The target is a STAS domain-containing protein from Ectothiorhodospira, and the sequence shown may be one domain of it. Its site is a largely nonpolar patch formed by helices and neighbouring loops, with charged residues around the edge.

Target sequence: MSEAHLESADRGLRLVGELTQETVPGLWAESQKRFKEGQGGCRVDLSGVTRTDSAGVALLVEWMRLCGGPQGGLRFVGVPDRMWDLVRLSDLDGVMPLERDD

The binder is a 79-residue minibinder that meets this site mainly through its first and fourth helices.

Starting sequence: SPEELVNFWKDVKKVFGLPDEELTDKVTELIEEGDIEKVEKEIKKLEKELKETDDPDRKTELEVVIPMLEAVLWILEAN

In silico complex, binder last:
């Protein structure tokens, strides 16, 4: 069974687990609350993501929107290779602020 | 390429189960046409509807569609 959750971090959020059609809708709903309360910060740590598909990319797009778009200051750190590949396949690699740490 | 973005959009529609086929077809058309001004106009229209609606199902749908249109706009403006 796919599981995932959001953790608070000093400067933002950390995403842990598998990002799939089964987990992303719940994460999407939870993230709305956290960004509304000012918990979004300036970064999201993706080093805990163990598996992802395009649902995970859609979640990152939503978070960028909530933070003002590509120039809004949000950064994604600890990005797994698989996530990076999906962003390229989605034609989003020129606009998403991804850092590749593995 | 518009084809890659349409495929991504199809995945988003599936993940969230978006019911308004006229709206989701409009998004596909906007991706294929690639007209920045039309995308901007649609975003503004949907943002107004989001502020005015009190239907929670419609709010959820718009909260998915609007970010997708903004991603389309970002790609168009970067090219």
């Amino acid at each position: 069974m796919s599981e995932a959750h959001l953790e608070s971090a000093d400067r933002g959020l950390r995403l842990v687990g598998e990002l799939t059609q089964e987990t992303v809708p719940g994460l999407w709903a939870e993230s709305q609350k956290r960004f509304k309360e000012g918990q979004g910060g300036c970064r999201v740590d993706l080093s805990g993501v163990t598996r992802t598909d395009s649902a995970g990319v859609a979640l990152l797009v939503e978070w960028m929107r909530l933070c003002g778009g590509p120039q809004g200051g949000l950064r994604f750190v600890g990005v797994p290779d698989r996530m990076w590949d999906l962003v390229r396949l989605s034609d989003l690699d020129g606009v998403m602020p991804l850092e590749r740490d593995d | 390429s518009p084809e890659e973005l349409v495929n991504f959009w199809k995945d988003v529609k599936k993940v969230f189960g978006l019911p308004d086929e006229e709206l989701t077809d409009k998004v596909t058309e906007l991706i294929e046409e690639g007209d920045i001004e039309k995308v901007e106009k649609e975003i503004k229209k949907l943002e107004k509807e989001l502020k005015e609606t009190d239907d929670p199902d419609r709010k959820t749908e718009l909260e998915v569609v609007i970010p997708m249109l903004e991603a389309v706009l970002w790609i168009l403006e970067a090219n």

All structures and binding outcomes here are computed, not measured. Each mutant is made from the best design so far and compared with it, and substitutions carry forward only where stated.

Q: Would you expect E4K to help this binder engage the target?

A: Yes, it is predicted to help greatly. Glu4, in the binder's first helix, holds a negative charge close to the target's Asp91. Lys4 rests against that aspartate instead, probably replacing repulsion with attraction. E4K carries forward.

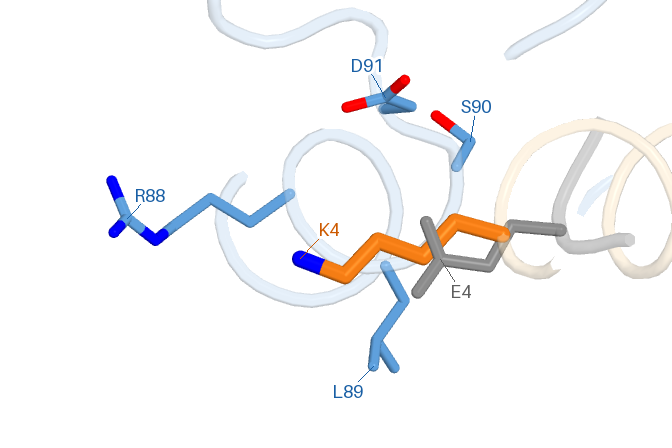
E4K beside target Leu89 and Asp91, with the old side chain gray, the new one orange and target residues blue. In every panel, a dashed line is a polar contact in that particular model; the description keeps to bonds found in a majority of the models.

Q: If we swap in A71V, does the binder hold onto the target any differently?

A: Yes, its predicted hold is far weaker. In the fourth helix, alanine and valine both touch target Val61, but binder Phe16 and Met68 now lose target Ala58, and Phe8's contacts shift. The branched valine may be too bulky for this close approach.

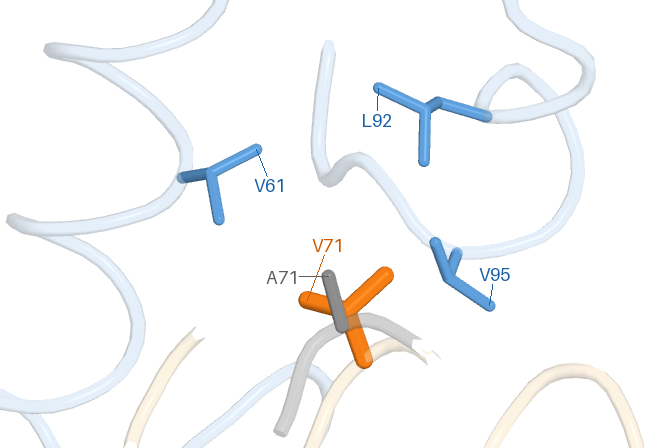
A71V with target Val61, Leu92 and Val95.

Q: Does F8I with I75A affect how the binder binds the target?

A: It seems to: predicted binding weakens sharply. Beforehand, Phe8 in the first helix lies against target Ser54, Val57, Ser90 and Leu92, while Ile75 in the fourth meets target Leu92 and Val95. The mutant cannot be placed reliably. Lost nonpolar bulk is a plausible cause, though neither substitution is isolated.

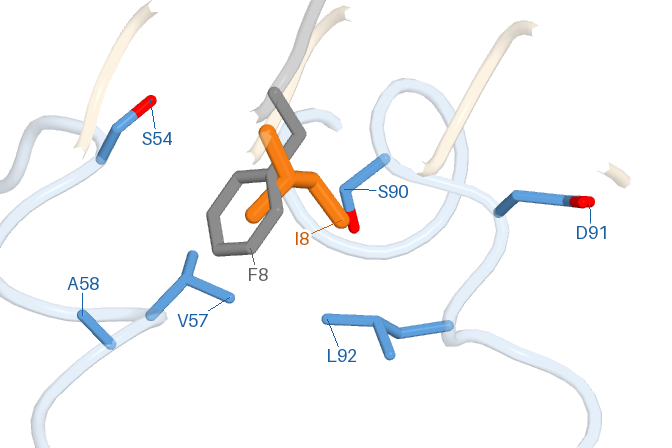
F8I, overlaid on the earlier design's pose, with target Ser54, Val57 and Leu92.

Q: Would you expect W74V with I75V to help the binder engage?

A: No, the pair is predicted to hinder engagement severely. Trp74, in the fourth helix beside Ile75, spans target Val61, Met64, Arg65, Gly69, Pro70 and Val95. A valine could hardly cover that surface, but the mutant's placement is too uncertain to show what either substitution does.

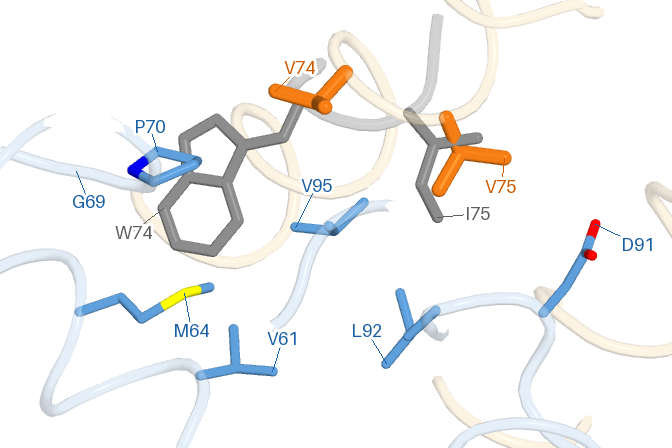
W74V and I75V with target Met64, Pro70, Leu92 and Val95.

Q: If we swap in K4E and E63T, does the binder hold on any differently?

A: Yes, it loses much of its predicted hold. Glu4 again faces the like charge of target Asp91. Position 63, in the fourth helix, only grazes target Trp28 and Glu62 with either side chain, so the restored repulsion is the likelier cause.

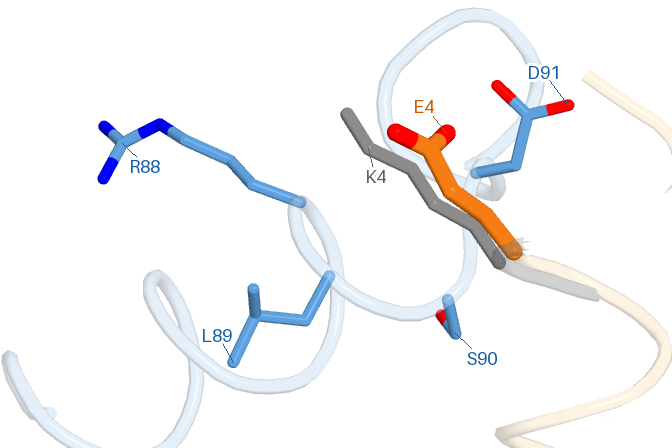
K4E with target Leu89, Ser90 and Asp91.

Q: Can you tell me whether K4R with I75V affects binding?

A: It seems to: predicted binding improves. Where Lys4 simply touches target Asp91, Arg4 forms a salt bridge with it, lies against target Leu89 and hydrogen-bonds to the backbone of target Arg88. Val75 makes only faint contact with target Leu92 and Val95, where Ile75 sits more closely. Arginine's broad, hydrogen-bonding tip may explain the gain, though the substitutions are not separated here. Both carry forward.

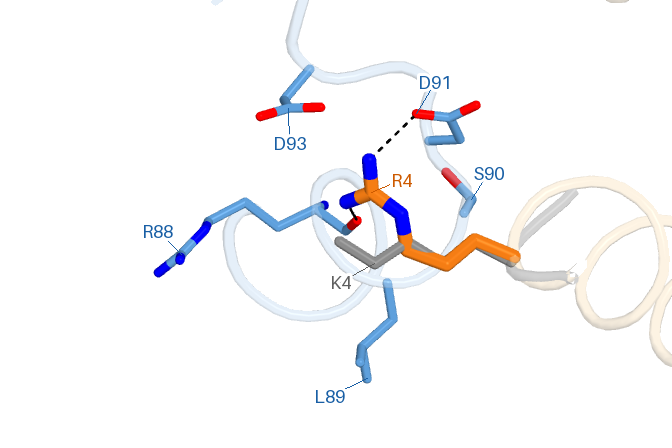
K4R with target Arg88, Leu89 and Asp91.

Q: Would you expect E63I to help the binder engage?

A: No, predicted engagement is about the same. Ile63 settles against target Trp28, which Glu63 only brushes, but binder Asp11 loses its hydrogen bond to target Ser54. The gain and loss may cancel, and Glu63 stays.

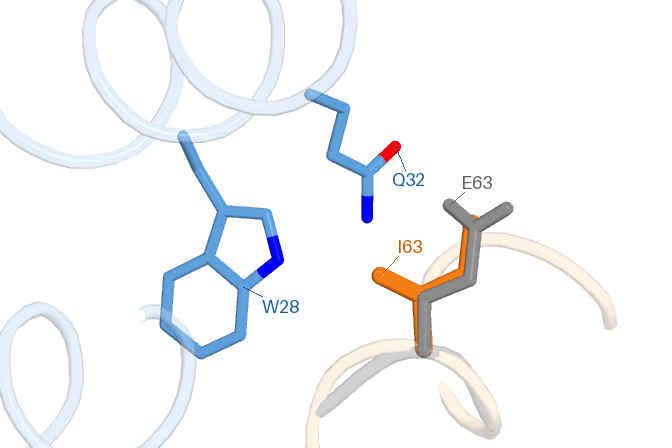
E63I with target Trp28 and Gln32.

Q: If we swap in P67N and W74Q, does the binder's hold change?

A: Yes, the modelled hold is far weaker. In the fourth helix, Asn67 keeps proline's contacts with target Glu62 and Arg65, adding Trp28, Val61 and a hydrogen bond to the Glu62 backbone. Gln74, however, retains only target Pro70 and Val95 from tryptophan's wide footprint, and binder Met68 and Ala71 lose contacts too. Losing the large ring may outweigh what asparagine adds.

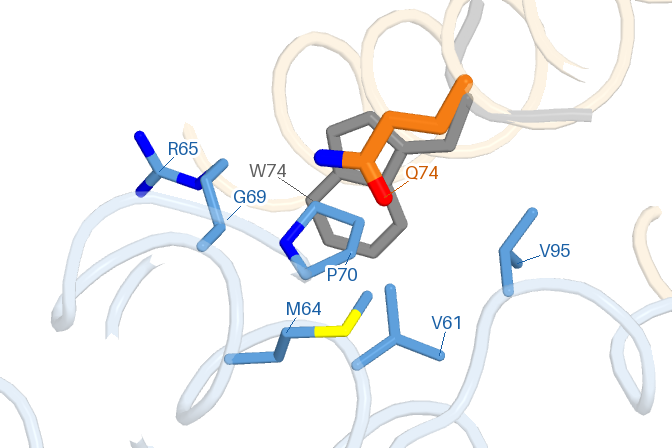
W74Q with target Val61, Met64, Pro70 and Val95.

Q: Does M68G affect how the binder binds?

A: It seems to: predicted binding falls steeply. Met68, in the fourth helix, reaches target Ala58 and Val61. Glycine makes no lasting contact, and binder Val64 also loses target Trp28. Removing the side chain probably leaves a gap, and glycine's flexibility may loosen the helix.

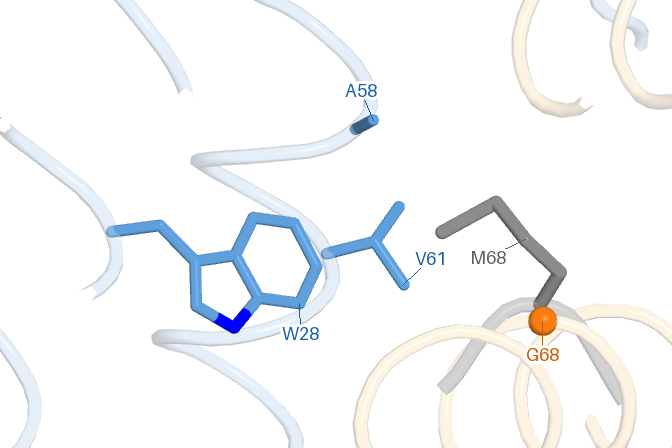
M68G with target Trp28, Ala58 and Val61.

Q: Would you expect R4Y to help the binder engage?

A: No, it is expected to hinder engagement greatly. Tyrosine lacks the positive charge behind Arg4's salt bridge to target Asp91, and its rigid ring may fit that loop poorly. This remains an inference, since no dependable arrangement of the complex emerges.

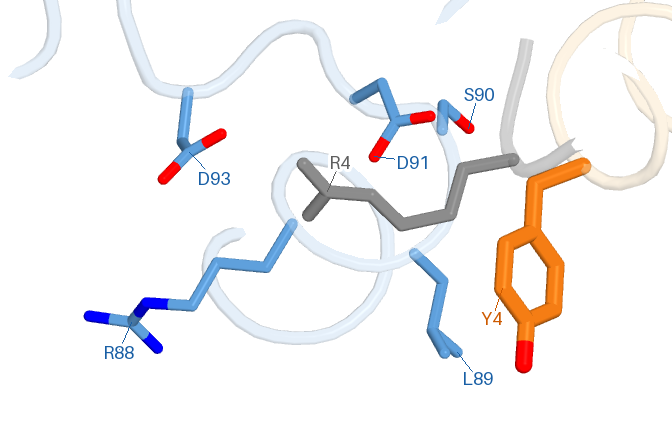
R4Y with target Arg88, Leu89 and Asp91.

Q: If we swap in F8V and E70Q, does the binder hold on any differently?

A: Yes, its predicted hold drops a long way. Val8 touches target Ser54 and Ala58 but misses Val57, Ser90 and Leu92, which phenylalanine reaches. Binder Asp11 also comes near the like charge of target Asp53. Position 70, in the fourth helix, touches target Arg65 either way, so the missing ring is the stronger suspect.

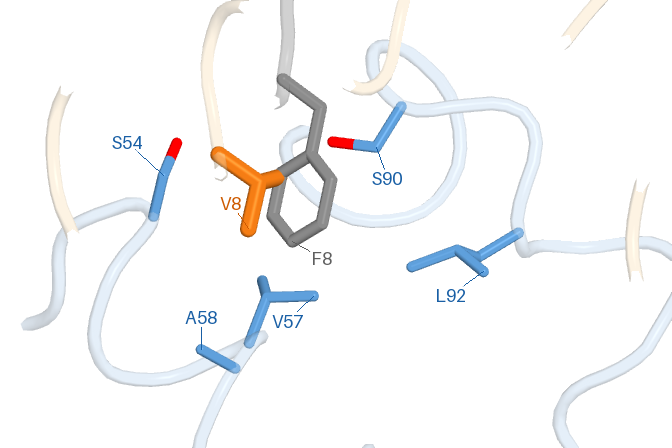
F8V with target Ser54, Val57, Ala58 and Leu92.

Q: Can you tell me whether F16R affects binding?

A: It seems to: predicted binding weakens. Phe16, in the first helix, nestles among target Val24, Trp28 and Ala58. Arginine trades these for a salt bridge to target Glu62, while binder Val15, Val64 and Ala71 lose contacts. The charge pair and new contacts elsewhere on the first helix apparently cannot repay the lost nonpolar packing.

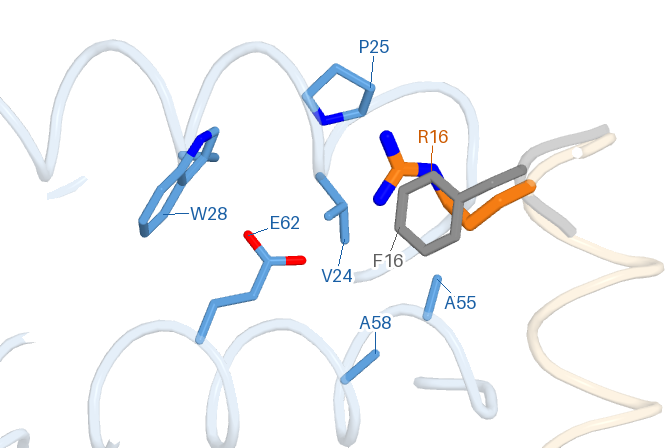
F16R with target Val24, Trp28, Ala58 and Glu62.

Q: Would you expect M68V to help the binder engage?

A: No, it is predicted to hinder engagement. Valine is nonpolar but seems too short to keep methionine's contacts with target Ala58 and Val61. The penalty is milder than with glycine, perhaps because some side-chain bulk remains to support the helix.

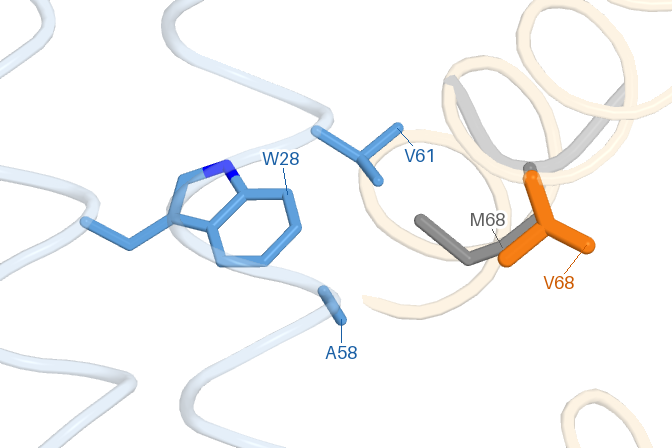
M68V with target Trp28, Ala58 and Val61.

Q: If we swap in R4K and M68F, does the binder's hold change?

A: Yes, the computed hold is much weaker. Lys4 still touches target Leu89 and Asp91, but without arginine's salt bridge or backbone hydrogen bond. Phe68 finds no consistent contact, suggesting that a stiff ring cannot follow methionine's path to target Ala58 and Val61. Both substitutions may contribute.

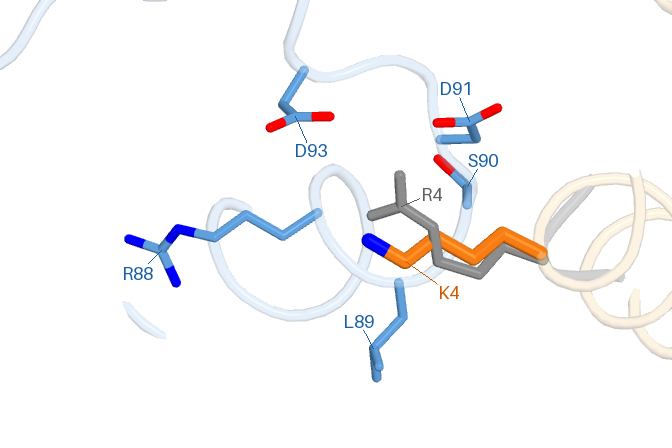
R4K with target Arg88, Leu89 and Asp91.

Q: Does R4K with A71V affect how the binder binds?

A: It seems to: predicted binding weakens greatly. Lys4 again gives up arginine's polar bonds. Val71 still meets target Val61, but binder Met68 loses target Ala58 and Val61, which again suggests crowding. New contacts from binder Val15, and a salt bridge from binder Glu70 to target Arg65, appear not to compensate.

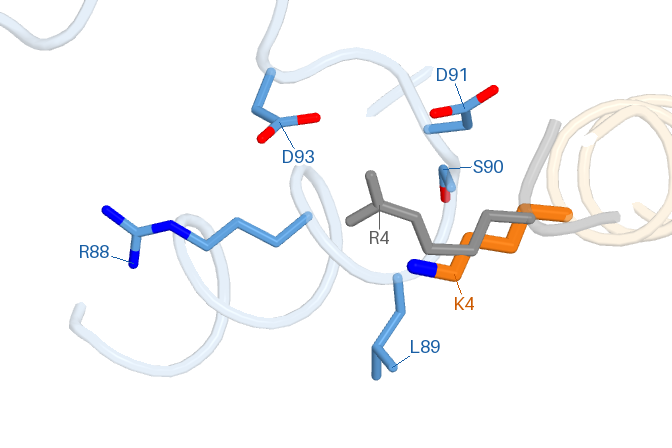
R4K with target Arg88, Ser90 and Asp91.

Q: Would you expect P67M to help the binder engage?

A: Yes, it is predicted to help. Pro67 touches target Glu62 and Arg65, whereas Met67 stretches across target Trp28, Ala58, Val61 and Glu62. Binder Glu63 gains a hydrogen bond to target Trp28 and contact with Gln32, although binder Met68 loses its contacts and Phe16 loses target Val24. Met67 seems to take over its neighbour's role, and removing proline may also steady the helix. P67M carries forward.

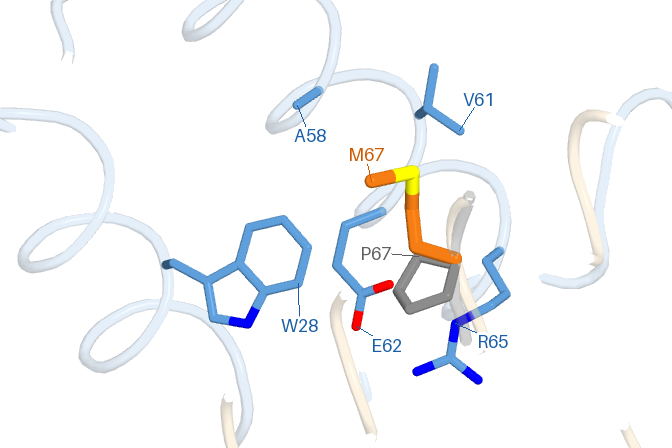
P67M with target Trp28, Ala58, Val61 and Glu62.

Q: If we swap in R4H and V75H, does the binder hold on any differently?

A: Not really; the predicted hold is much as before. In the best design so far, Arg4 now touches target Leu89 and Asp91 without its earlier polar bonds, and Val75 only skims the target. His4 touches target Ser90 and hydrogen-bonds to Asp91, while His75 bonds to that aspartate's backbone. The contacts do not explain why these bonds bring no gain. Neither substitution is kept.

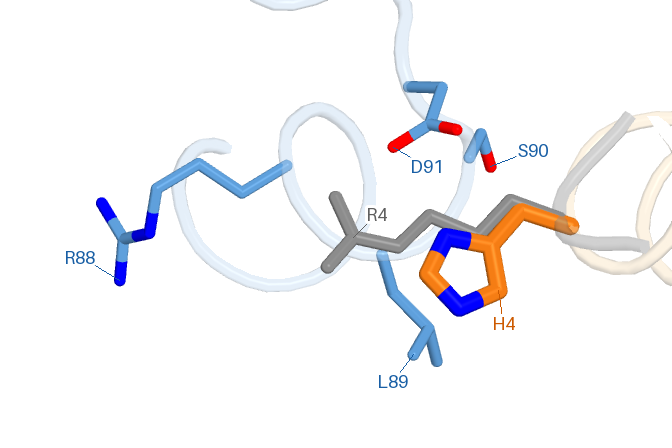
R4H with target Leu89, Ser90 and Asp91.

The best design overall carries E4R, P67M and I75V, and is predicted to bind far better than the start, with a confidently modelled interface.

Final sequence: SPERLVNFWKDVKKVFGLPDEELTDKVTELIEEGDIEKVEKEIKKLEKELKETDDPDRKTELEVVIMMLEAVLWVLEAN

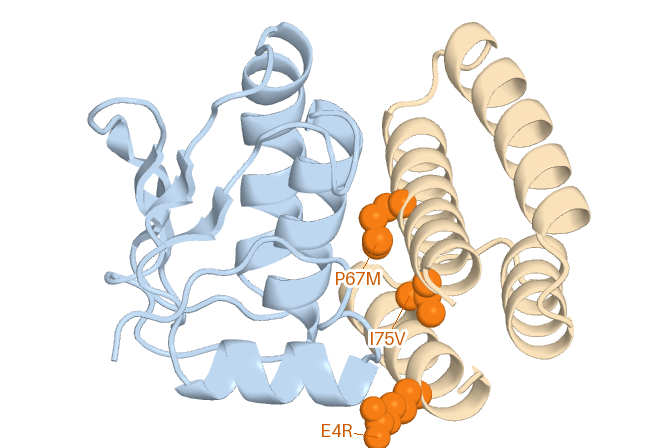
The final complex, with the target pale blue, the binder pale orange and the side chains from E4R, P67M and I75V as orange spheres.

For this target, the predictions favor broad nonpolar coverage from both binder helices. Aromatic rings suit three places: Phe8 against target Val57 and Leu92, Phe16 against target Trp28, and Trp74 across target Val61, Met64 and Pro70. Long, flexible methionine suits the surface around target Ala58 and Val61. It improves on proline at binder position 67 and, with Pro67 present, outperforms glycine, valine and phenylalanine at 68, the last tested only alongside R4K. Position 71 does better with small alanine than with valine.

At the edge, the predictions favor a partner for target Asp91 at binder position 4: arginine, or histidine when paired with His75. Positions 63 and 75 appear more tolerant. The predictions argue against glutamate or tyrosine at position 4, against shrinking the aromatic side chains, and against trading Phe16's nonpolar packing for a salt bridge.